The target is a bacterial DUF1499 domain-containing protein.

Target sequence: MVSSGSGAGVEGLGATENKLAPCPNSPNCVSTQSEAKRHAMEPLPYLQTREASKERILSILKGMRRMEIVTLTESTIHVKFRTALWKFVDDVEFLFDDRTRAVHFRSASRVGYYDFGLNRRRMKEISEKYLEAVEN

Starting minibinder sequence: QGLSLEEALAKAAEIIMKRIDDEDTQEFLAEMGRLIKQDPDGAEEVYKLLEKIFEKNPDNPEAQEALAIVRQRYEEQRKANQ

Backbone model:
């Protein structure tokens, strides 16, 4: 019953201009476009170009375990991570916004309520690796 | 103090997770968190897991305090249900 809605579902992200779906009222979601402190994270700056920024993100993601690419467009990346035991899915979505030269992202669990900070920790790790390239 | 059992449990789990370097253990604990609202025994299973992890790291005062709060909430709930 989810999916066909106005981009609230994770798989609908690519159809929405430069907006990621809002986080639900649960702690298992982080987003650079949320103003609520429990969800909020800082967006990443572009490298020299959108393409360079996108390639850097993909390189980091491809080094992570149990990652699967769902969708790639010129301005978006959608991947999912599966947990090892029960195969729960977290969706991680990136939006490359040329107007602000910022990489926005959202990381959210598909099911459940509590993730004990896993989504935030994952995006913090990705952000830290990404920012090493900016220091160049 | 004032936290529900679930909120206290989630807080304790996050504190303990910060001390875990192993990605598989982090993911497993987060998987268990999904049970709290979906399984009648989910909160108890998470609590048991946290206790096992704490036994391996007893010199963590922040985790000790967080787990003590959870234990207190469980004792209160158990007596109220009897």
């Amino acid at each position: 019953m989810v999916s066909s809605g106005s981009g609230a579902g994770v798989e609908g992200l690519g159809a929405t201009e430069n907006k990621l779906a809002p986080c639900p009222n649960s702690p298992n979601c982080v987003s650079t476009q949320s103003e609520a402190k429990r969800h909020a994270m800082e967006p990443l700056p572009y490298l020299q170009t959108r393409e360079a920024s996108k390639e850097r993100i993909l390189s980091i993601l491809k080094g992570m375990r149990r990652m699967e690419i769902v969708t790639l467009t010129e301005s978006t990346i959608h991947v999912k991570f599966r947990t090892a035991l029960w195969k729960f899915v977290d969706d991680v979505e990136f939006l490359f916004d040329d107007r602000t030269r910022a990489v926005h992202f959202r990381s959210a669990s598909r099911v459940g309520y509590y993730d004990f900070g896993l989504n935030r920790r994952r995006m913090k790790e990705i952000s830290e690796k990404y920012l090493e390239a900016v220091e160049n | 103090q004032g936290l529900s059992l679930e909120e206290a449990l989630a807080k304790a789990a996050e504190i303990i997770m910060k001390r875990i370097d192993d990605e598989d253990t982090q993911e497993f604990l987060a998987e268990m968190g999904r049970l709290i609202k979906q399984d009648p025994d989910g909160a108890e299973e998470v609590y048991k897991l946290l206790e096992k992890i704490f036994e391996k790291n007893p010199d963590n005062p922040e985790a000790q305090e967080a787990l003590a709060i959870v234990r207190q909430r469980y004792e209160e709930q158990r007596k109220a249900n009897q």

All structures and changes in binding described here are computed predictions, and none has been checked by experiment.

## Candidate 1

With M to Q at position 17, L to F at position 29 and E to V at position 31, the binder is predicted to bind far more weakly. In the starting design, M17 and L29 rest against the target's F116, while E31 hydrogen-bonds to the target's T83 and the backbone of L85 and W86. Valine cannot make those side-chain bonds, but the candidate has no reliable pose and the substitutions cannot be judged separately. The starting design remains the current lead.

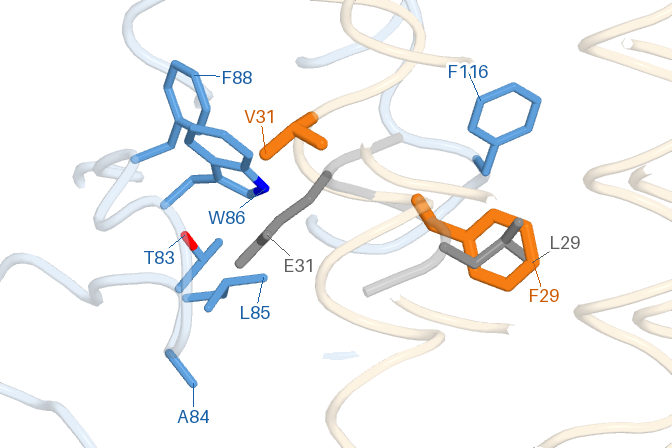
E to V at position 31 and L to F at position 29 near target T83, W86 and F116, with old side chains gray, new ones orange and target residues blue. The close-ups each come from a single predicted structure, whose polar contacts are dashed; the text follows the consensus of the predictions, so the two can differ.

## Candidate 2

This candidate has E to N at position 23, Q to N at position 26 and V to P at position 46, and predicted affinity falls sharply. The original side chains contact the target's R65, R121 and F116, respectively. Their replacements cannot be placed with confidence, though losing a salt bridge and putting proline into the binder's third helix are both plausible costs.

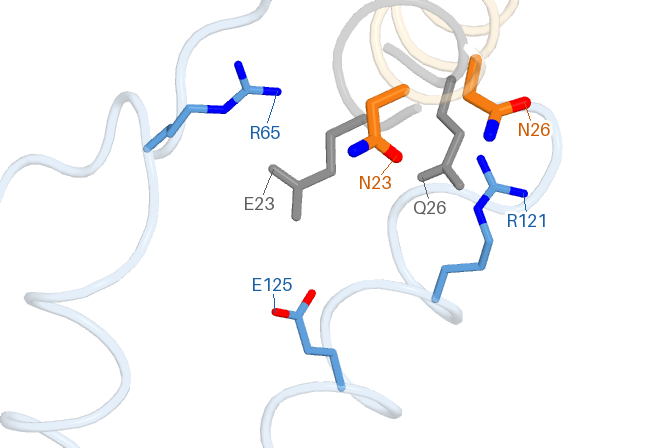
Q to N at position 26 and E to N at position 23, with target R65, R121 and E125.

## Candidate 3

Combining E to R at position 23, E to I at position 31 and G to F at position 33 is expected to give a much weaker binder. Its pose is uncertain. Arginine could repel the target's R65, isoleucine gives up the polar contacts of E31, and phenylalanine may not fit where glycine just grazes the target's Y114 and F116.

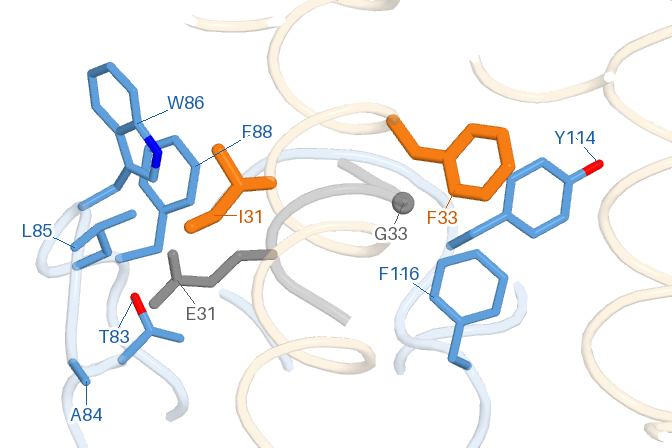
E to I at position 31 and G to F at position 33, with target T83, W86, Y114 and F116.

## Candidate 4

With only E to L at position 23, predicted affinity falls. The binder's E23 forms a salt bridge with the target's R65 but also lies near its like-charged E125. No dependable pose emerges for leucine, but the result suggests that the attraction outweighs the repulsion.

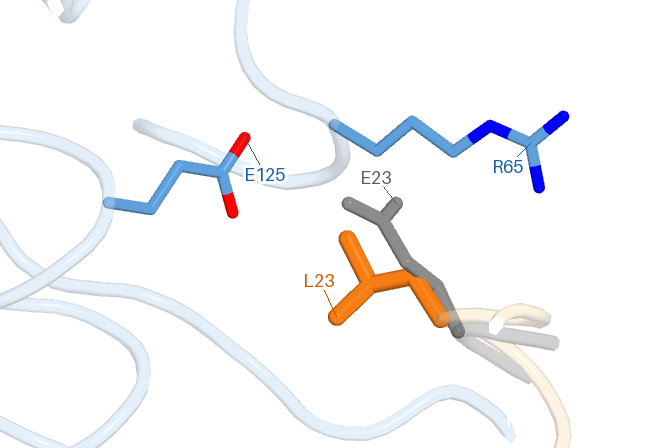
E to L at position 23, with target R65 and E125.

## Candidate 5

E to Q at position 31 leaves predicted affinity about the same. Glutamine keeps the hydrogen bonds to the target's T83 and W86 backbone and still lies against W86 and F88, although contact with L85 goes. A negative charge therefore seems dispensable here. The current lead is unchanged.

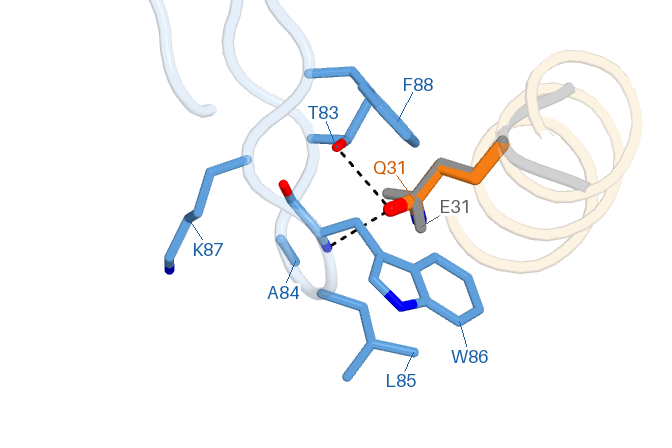
E to Q at position 31, with target T83, L85, W86 and F88.

## Candidate 6

After M to E at position 17, the design is predicted to bind much more weakly. This methionine, on the binder's first helix, covers the target's F116 and hydrogen-bonds through its backbone to R121. The model cannot settle on a pose, but a carboxylate is probably a poor replacement for a nonpolar chain against that ring.

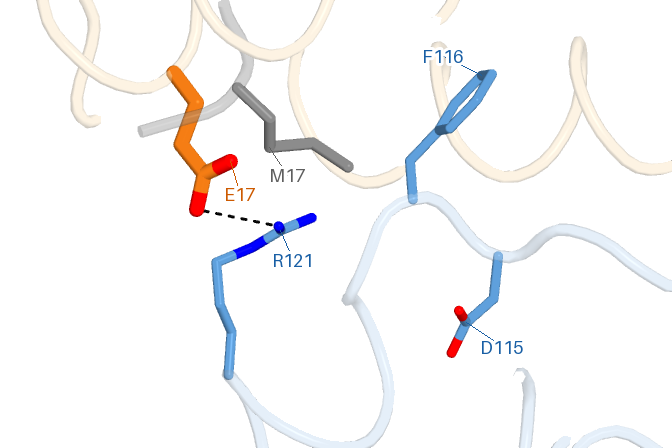
M to E at position 17, with target D115, F116 and R121.

## Candidate 7

The substitutions are E to G at position 14, D to E at position 24 and E to R at position 27, and predicted affinity falls steeply. In the current lead, E14 touches the target's F116, D24 pairs with its R65 and R66, and E27 pairs with R66. Reversing the charge at 27 could cause repulsion and glycine could loosen the first helix, but without a trustworthy pose both remain guesses.

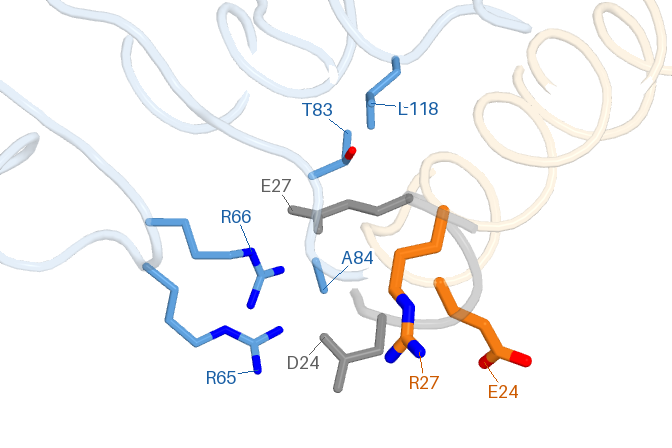
E to R at position 27 and D to E at position 24, overlaid on the earlier design's pose, with target R65 and R66.

## Candidate 8

A candidate with E to L at position 23, E to K at position 31 and R to M at position 34 is expected to be a far weaker binder. The binder's R34 forms a salt bridge with the target's D90 and a hydrogen bond with S109, and methionine can reproduce neither. The pose is unresolved, and since the leucine is already unfavorable alone, the share of each other substitution is unknown.

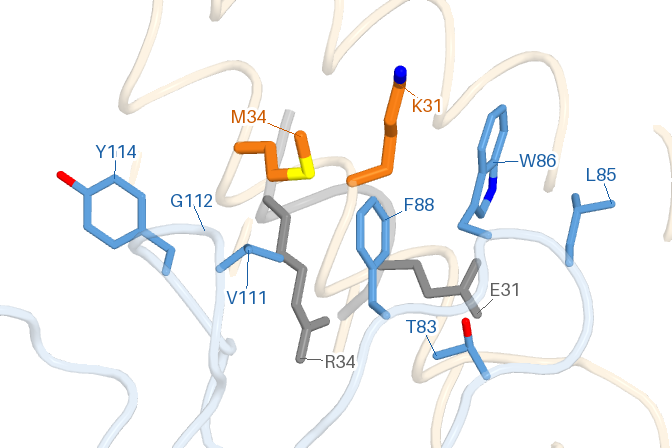
R to M at position 34 and E to K at position 31, with target T83, W86, F88 and G112.

## Candidate 9

Predicted affinity falls with M to I at position 17, E to T at position 27 and F to V at position 28. The original residues meet the target's F116, R66 and L85, respectively. All the replacements are beta-branched, with less reach and less liking for helices, which may matter, though no reliable pose is available to show it.

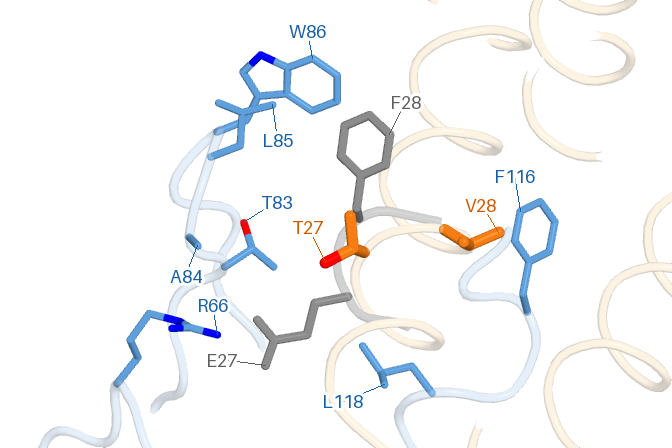
E to T at position 27 and F to V at position 28, superimposed on the earlier design's pose, with target R66, L85 and W86.

## Candidate 10

With E to D at position 31, K to R at position 37 and Q to L at position 38, the design is predicted to bind far more tightly. The shorter D31 keeps the hydrogen bond to the target's T83 and the packing on W86 and F88, but gives up L85 and the backbone bonds. R37 lies against the target's Y113, as lysine did. Where Q38 only brushed the target's G112, L38 packs against F88.

Nearby, the binder's L35 also reaches F88 and its E27 settles against T83, while R34 loses its packing on G112. Better burial of F88 is a reasonable explanation, although no substitution is tested alone. All three carry forward into the new current lead.

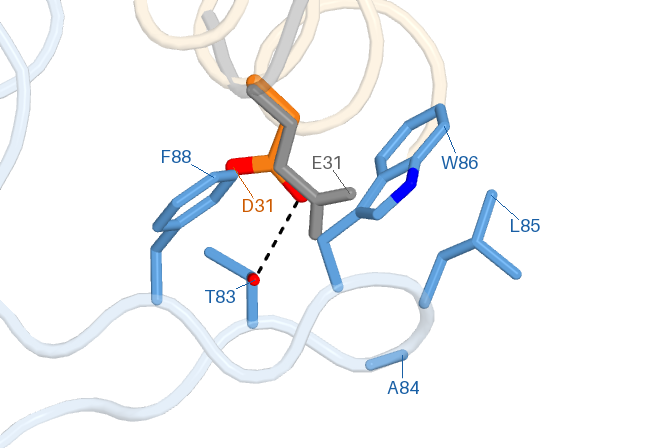
E to D at position 31, with target T83, L85, W86 and F88.

## Candidate 11

D to G at position 31 is expected to make a weaker binder than the current lead. Glycine loses the hydrogen bond to the target's T83 and the packing around it, leaving only a glancing contact with F88. The binder's L35 loses F88 too. The site appears to benefit from a side chain that both fills space and hydrogen-bonds.

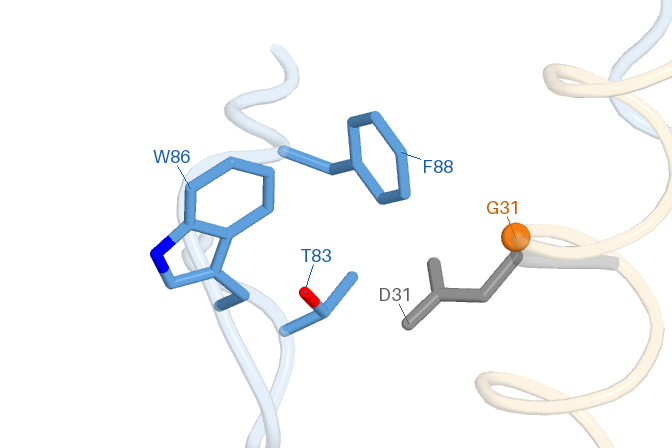
D to G at position 31, with target T83, W86 and F88.

## Candidate 12

Predicted affinity falls on changing M to F at position 17. Phenylalanine keeps the contact with the target's F116 and the backbone bond to R121, and adds packing on R121, while the binder's Q26 loses a hydrogen bond to that arginine. These contacts do not clearly explain the result; flexible methionine may simply fit better.

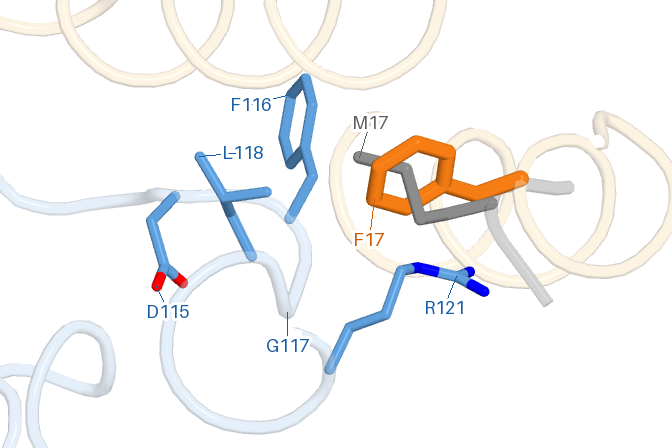
M to F at position 17, with target F116 and R121.

## Candidate 13

The candidate with L to R at position 35 is predicted to bind more tightly. Like leucine, arginine lies against the target's W86 and F88. Its guanidinium could add a cation–π interaction, but the contacts show no new partner to explain the gain. The hydrogen bond from the binder's Q26 to the target's R121 disappears here too, so it seems inessential. This becomes the current lead.

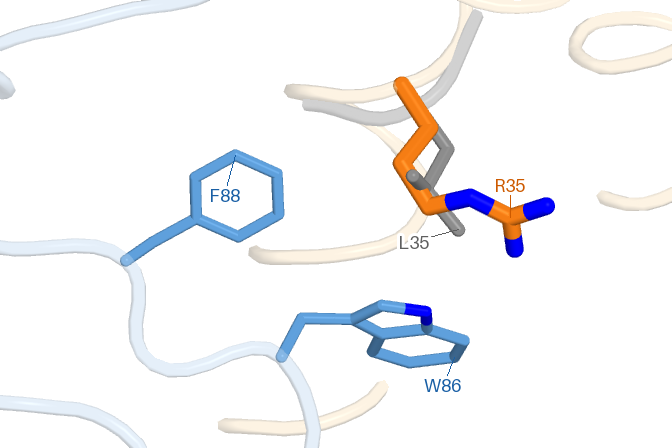
L to R at position 35, with target W86 and F88.

## Candidate 14

E to I at position 7, A to S at position 10 and R to Y at position 37 together give a large fall in predicted affinity. In the current lead, E7 scarcely reaches the target's Y114, A10 nestles against Y114 and F116, and R37 lies along Y113. A hydroxyl at 10 or a rigid ring at 37 might disturb this aromatic loop, but the pose is too uncertain to tell.

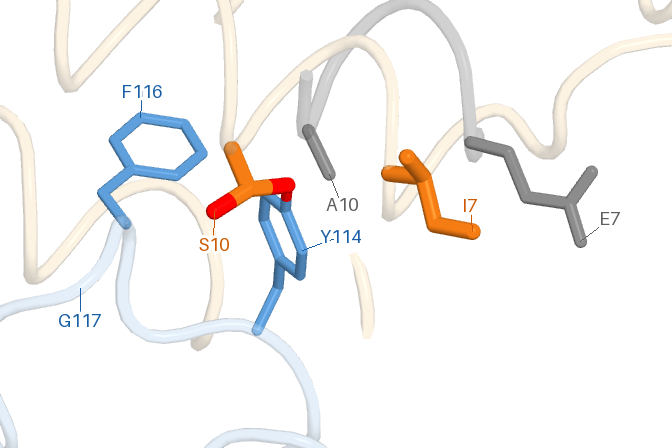
A to S at position 10 and E to I at position 7, with target Y114 and F116.

## Candidate 15

With A to V at position 10, A to S at position 30 and R to W at position 37, a much weaker binder is expected. V10 keeps the target's Y114 but loses F116, and W37 leaves Y113 and only skims Y114. The binder's E6 also loses Y114, and M17 its backbone bond to the target's R121.

S30 stays on the target's L118 and gains a hydrogen bond to the D115 backbone, and the binder's D31 gains bonds to the L85 and W86 backbone. These additions apparently cannot offset the looser hold on the aromatic loop.

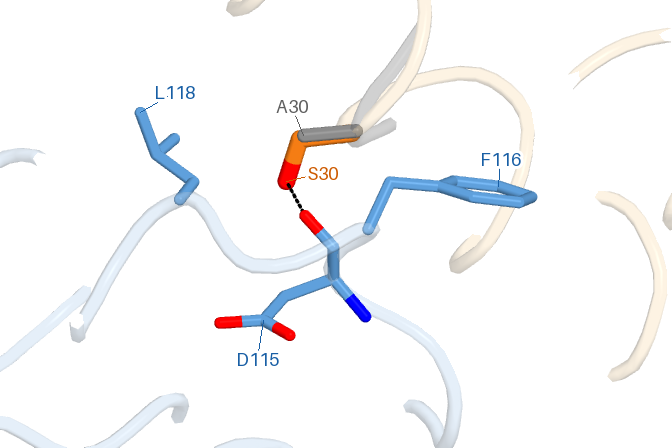
A to S at position 30, with target D115, F116 and L118.

## Candidate 16

F to M at position 28 yields a design predicted to bind more weakly. The phenylalanine packs against the target's L85 and W86, whereas methionine makes no lasting contact, and the binder's M17 also slips off the target's F116. The broad ring seems to matter beyond hydrophobicity alone.

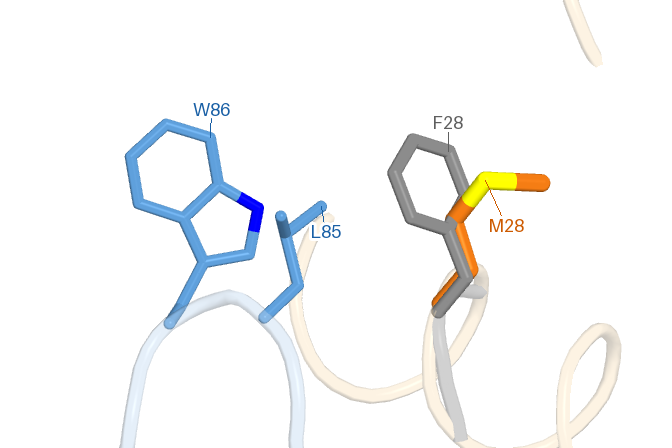
F to M at position 28, with target L85 and W86.

## Candidate 17

Here the substitutions are I to M at position 20, E to Q at position 27 and R to K at position 35, and predicted affinity falls markedly. Position 20, in a binder loop, loses its backbone bond to the target's R121. Q27 trades the R66 salt bridge and the contacts with T83 and A84 for packing on L118, and K35 keeps W86 but not F88.

The binder's M17, E23 and L29 also lose interactions with the target's R121, R65 and F116, respectively. These conservative-looking changes seem to loosen much of the interface, though none can be singled out.

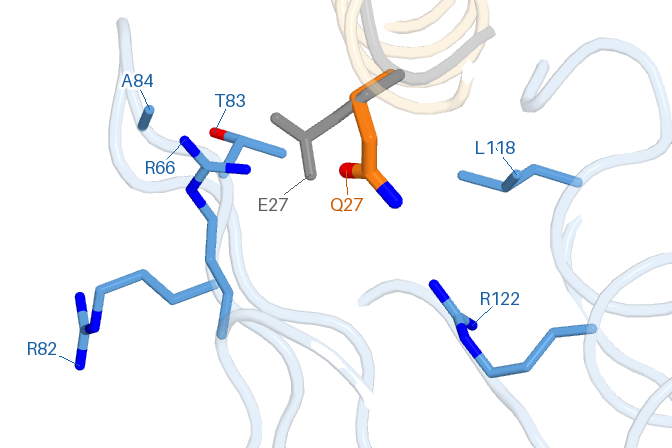
E to Q at position 27, with target R66, T83, A84 and L118.

## Candidate 18

With L to V at position 29, the design is predicted to bind far more weakly. The leucine extends from the binder's second helix to the target's F116. Valine is shorter and less suited to a helix, so it may leave a gap or distort the site, although no credible pose confirms this.

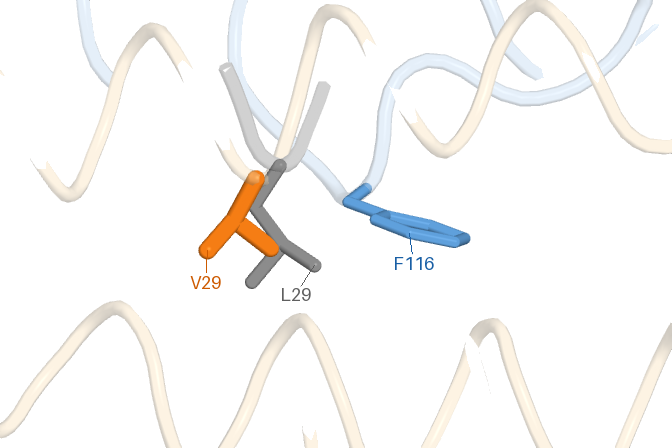
L to V at position 29, with target F116.

## Candidate 19

E to S at position 27 is expected to produce a much weaker binder. Glutamate forms a salt bridge with the target's R66, lies against T83 and hydrogen-bonds to the A84 backbone, while serine hardly reaches any of them. Together with the losses in candidates carrying arginine, threonine or glutamine here, this suggests that length and negative charge both count.

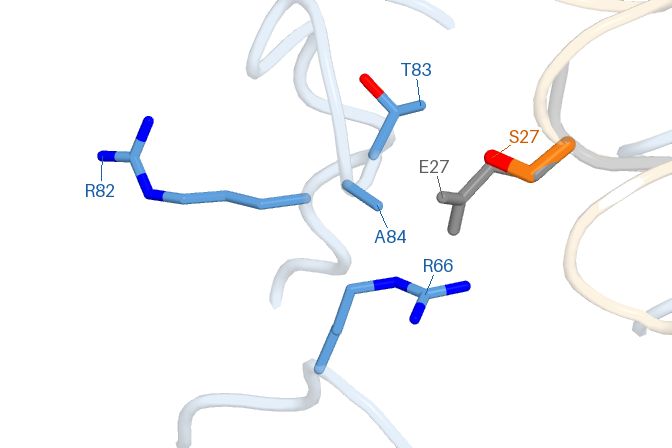
E to S at position 27, with target R66, T83 and A84.

## The final design and what the target wants

Candidate 13 is the best overall, with D31, R35, R37 and L38 as its changes from the start. It has a confidently modelled interface and is predicted to bind far more tightly than the starting design.

Final sequence: QGLSLEEALAKAAEIIMKRIDDEDTQEFLADMGRRIRLDPDGAEEVYKLLEKIFEKNPDNPEAQEALAIVRQRYEEQRKANQ

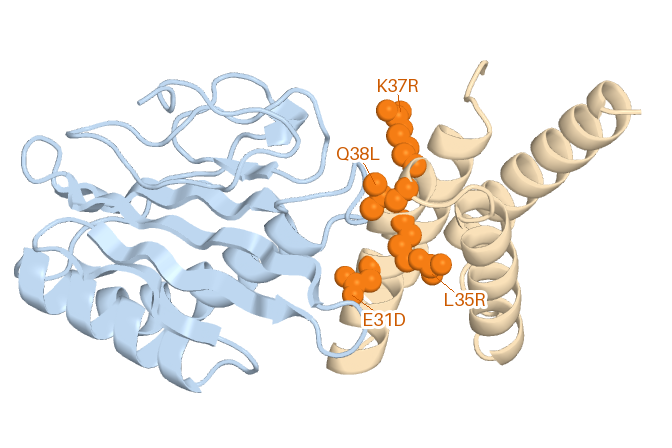
The whole final complex, with the target pale blue, the binder pale orange and side chains that differ from the start as orange spheres.

The predictions favor a close, largely nonpolar fit around the target's Y114 and F116, supplied by binder A10, A13, M17, L29, I36 and V46, with R37 along the target's Y113. Methionine at 17 and leucine at 29 have the most direct support. Against the target's L85, W86 and F88, they favor an aromatic ring at binder position 28, arginine at 35 and a polar side chain at 31 that can hydrogen-bond to the target's T83. Leucine at 38 adds cover for F88, though its support, like that for D31 over glutamate and R37 over lysine, comes only from a combined substitution.

The predictions also favor matched charges: acidic binder residues at 23, 24 and 27 facing the target's R65 and R66, and R34 facing its D90, although 24 and 34 are never varied alone. They argue against removing the acids at 23 or 27, putting a charge or a rigid ring at 17, replacing the ring at 28 with a flexible chain, shortening 29, or stripping 31 back to glycine.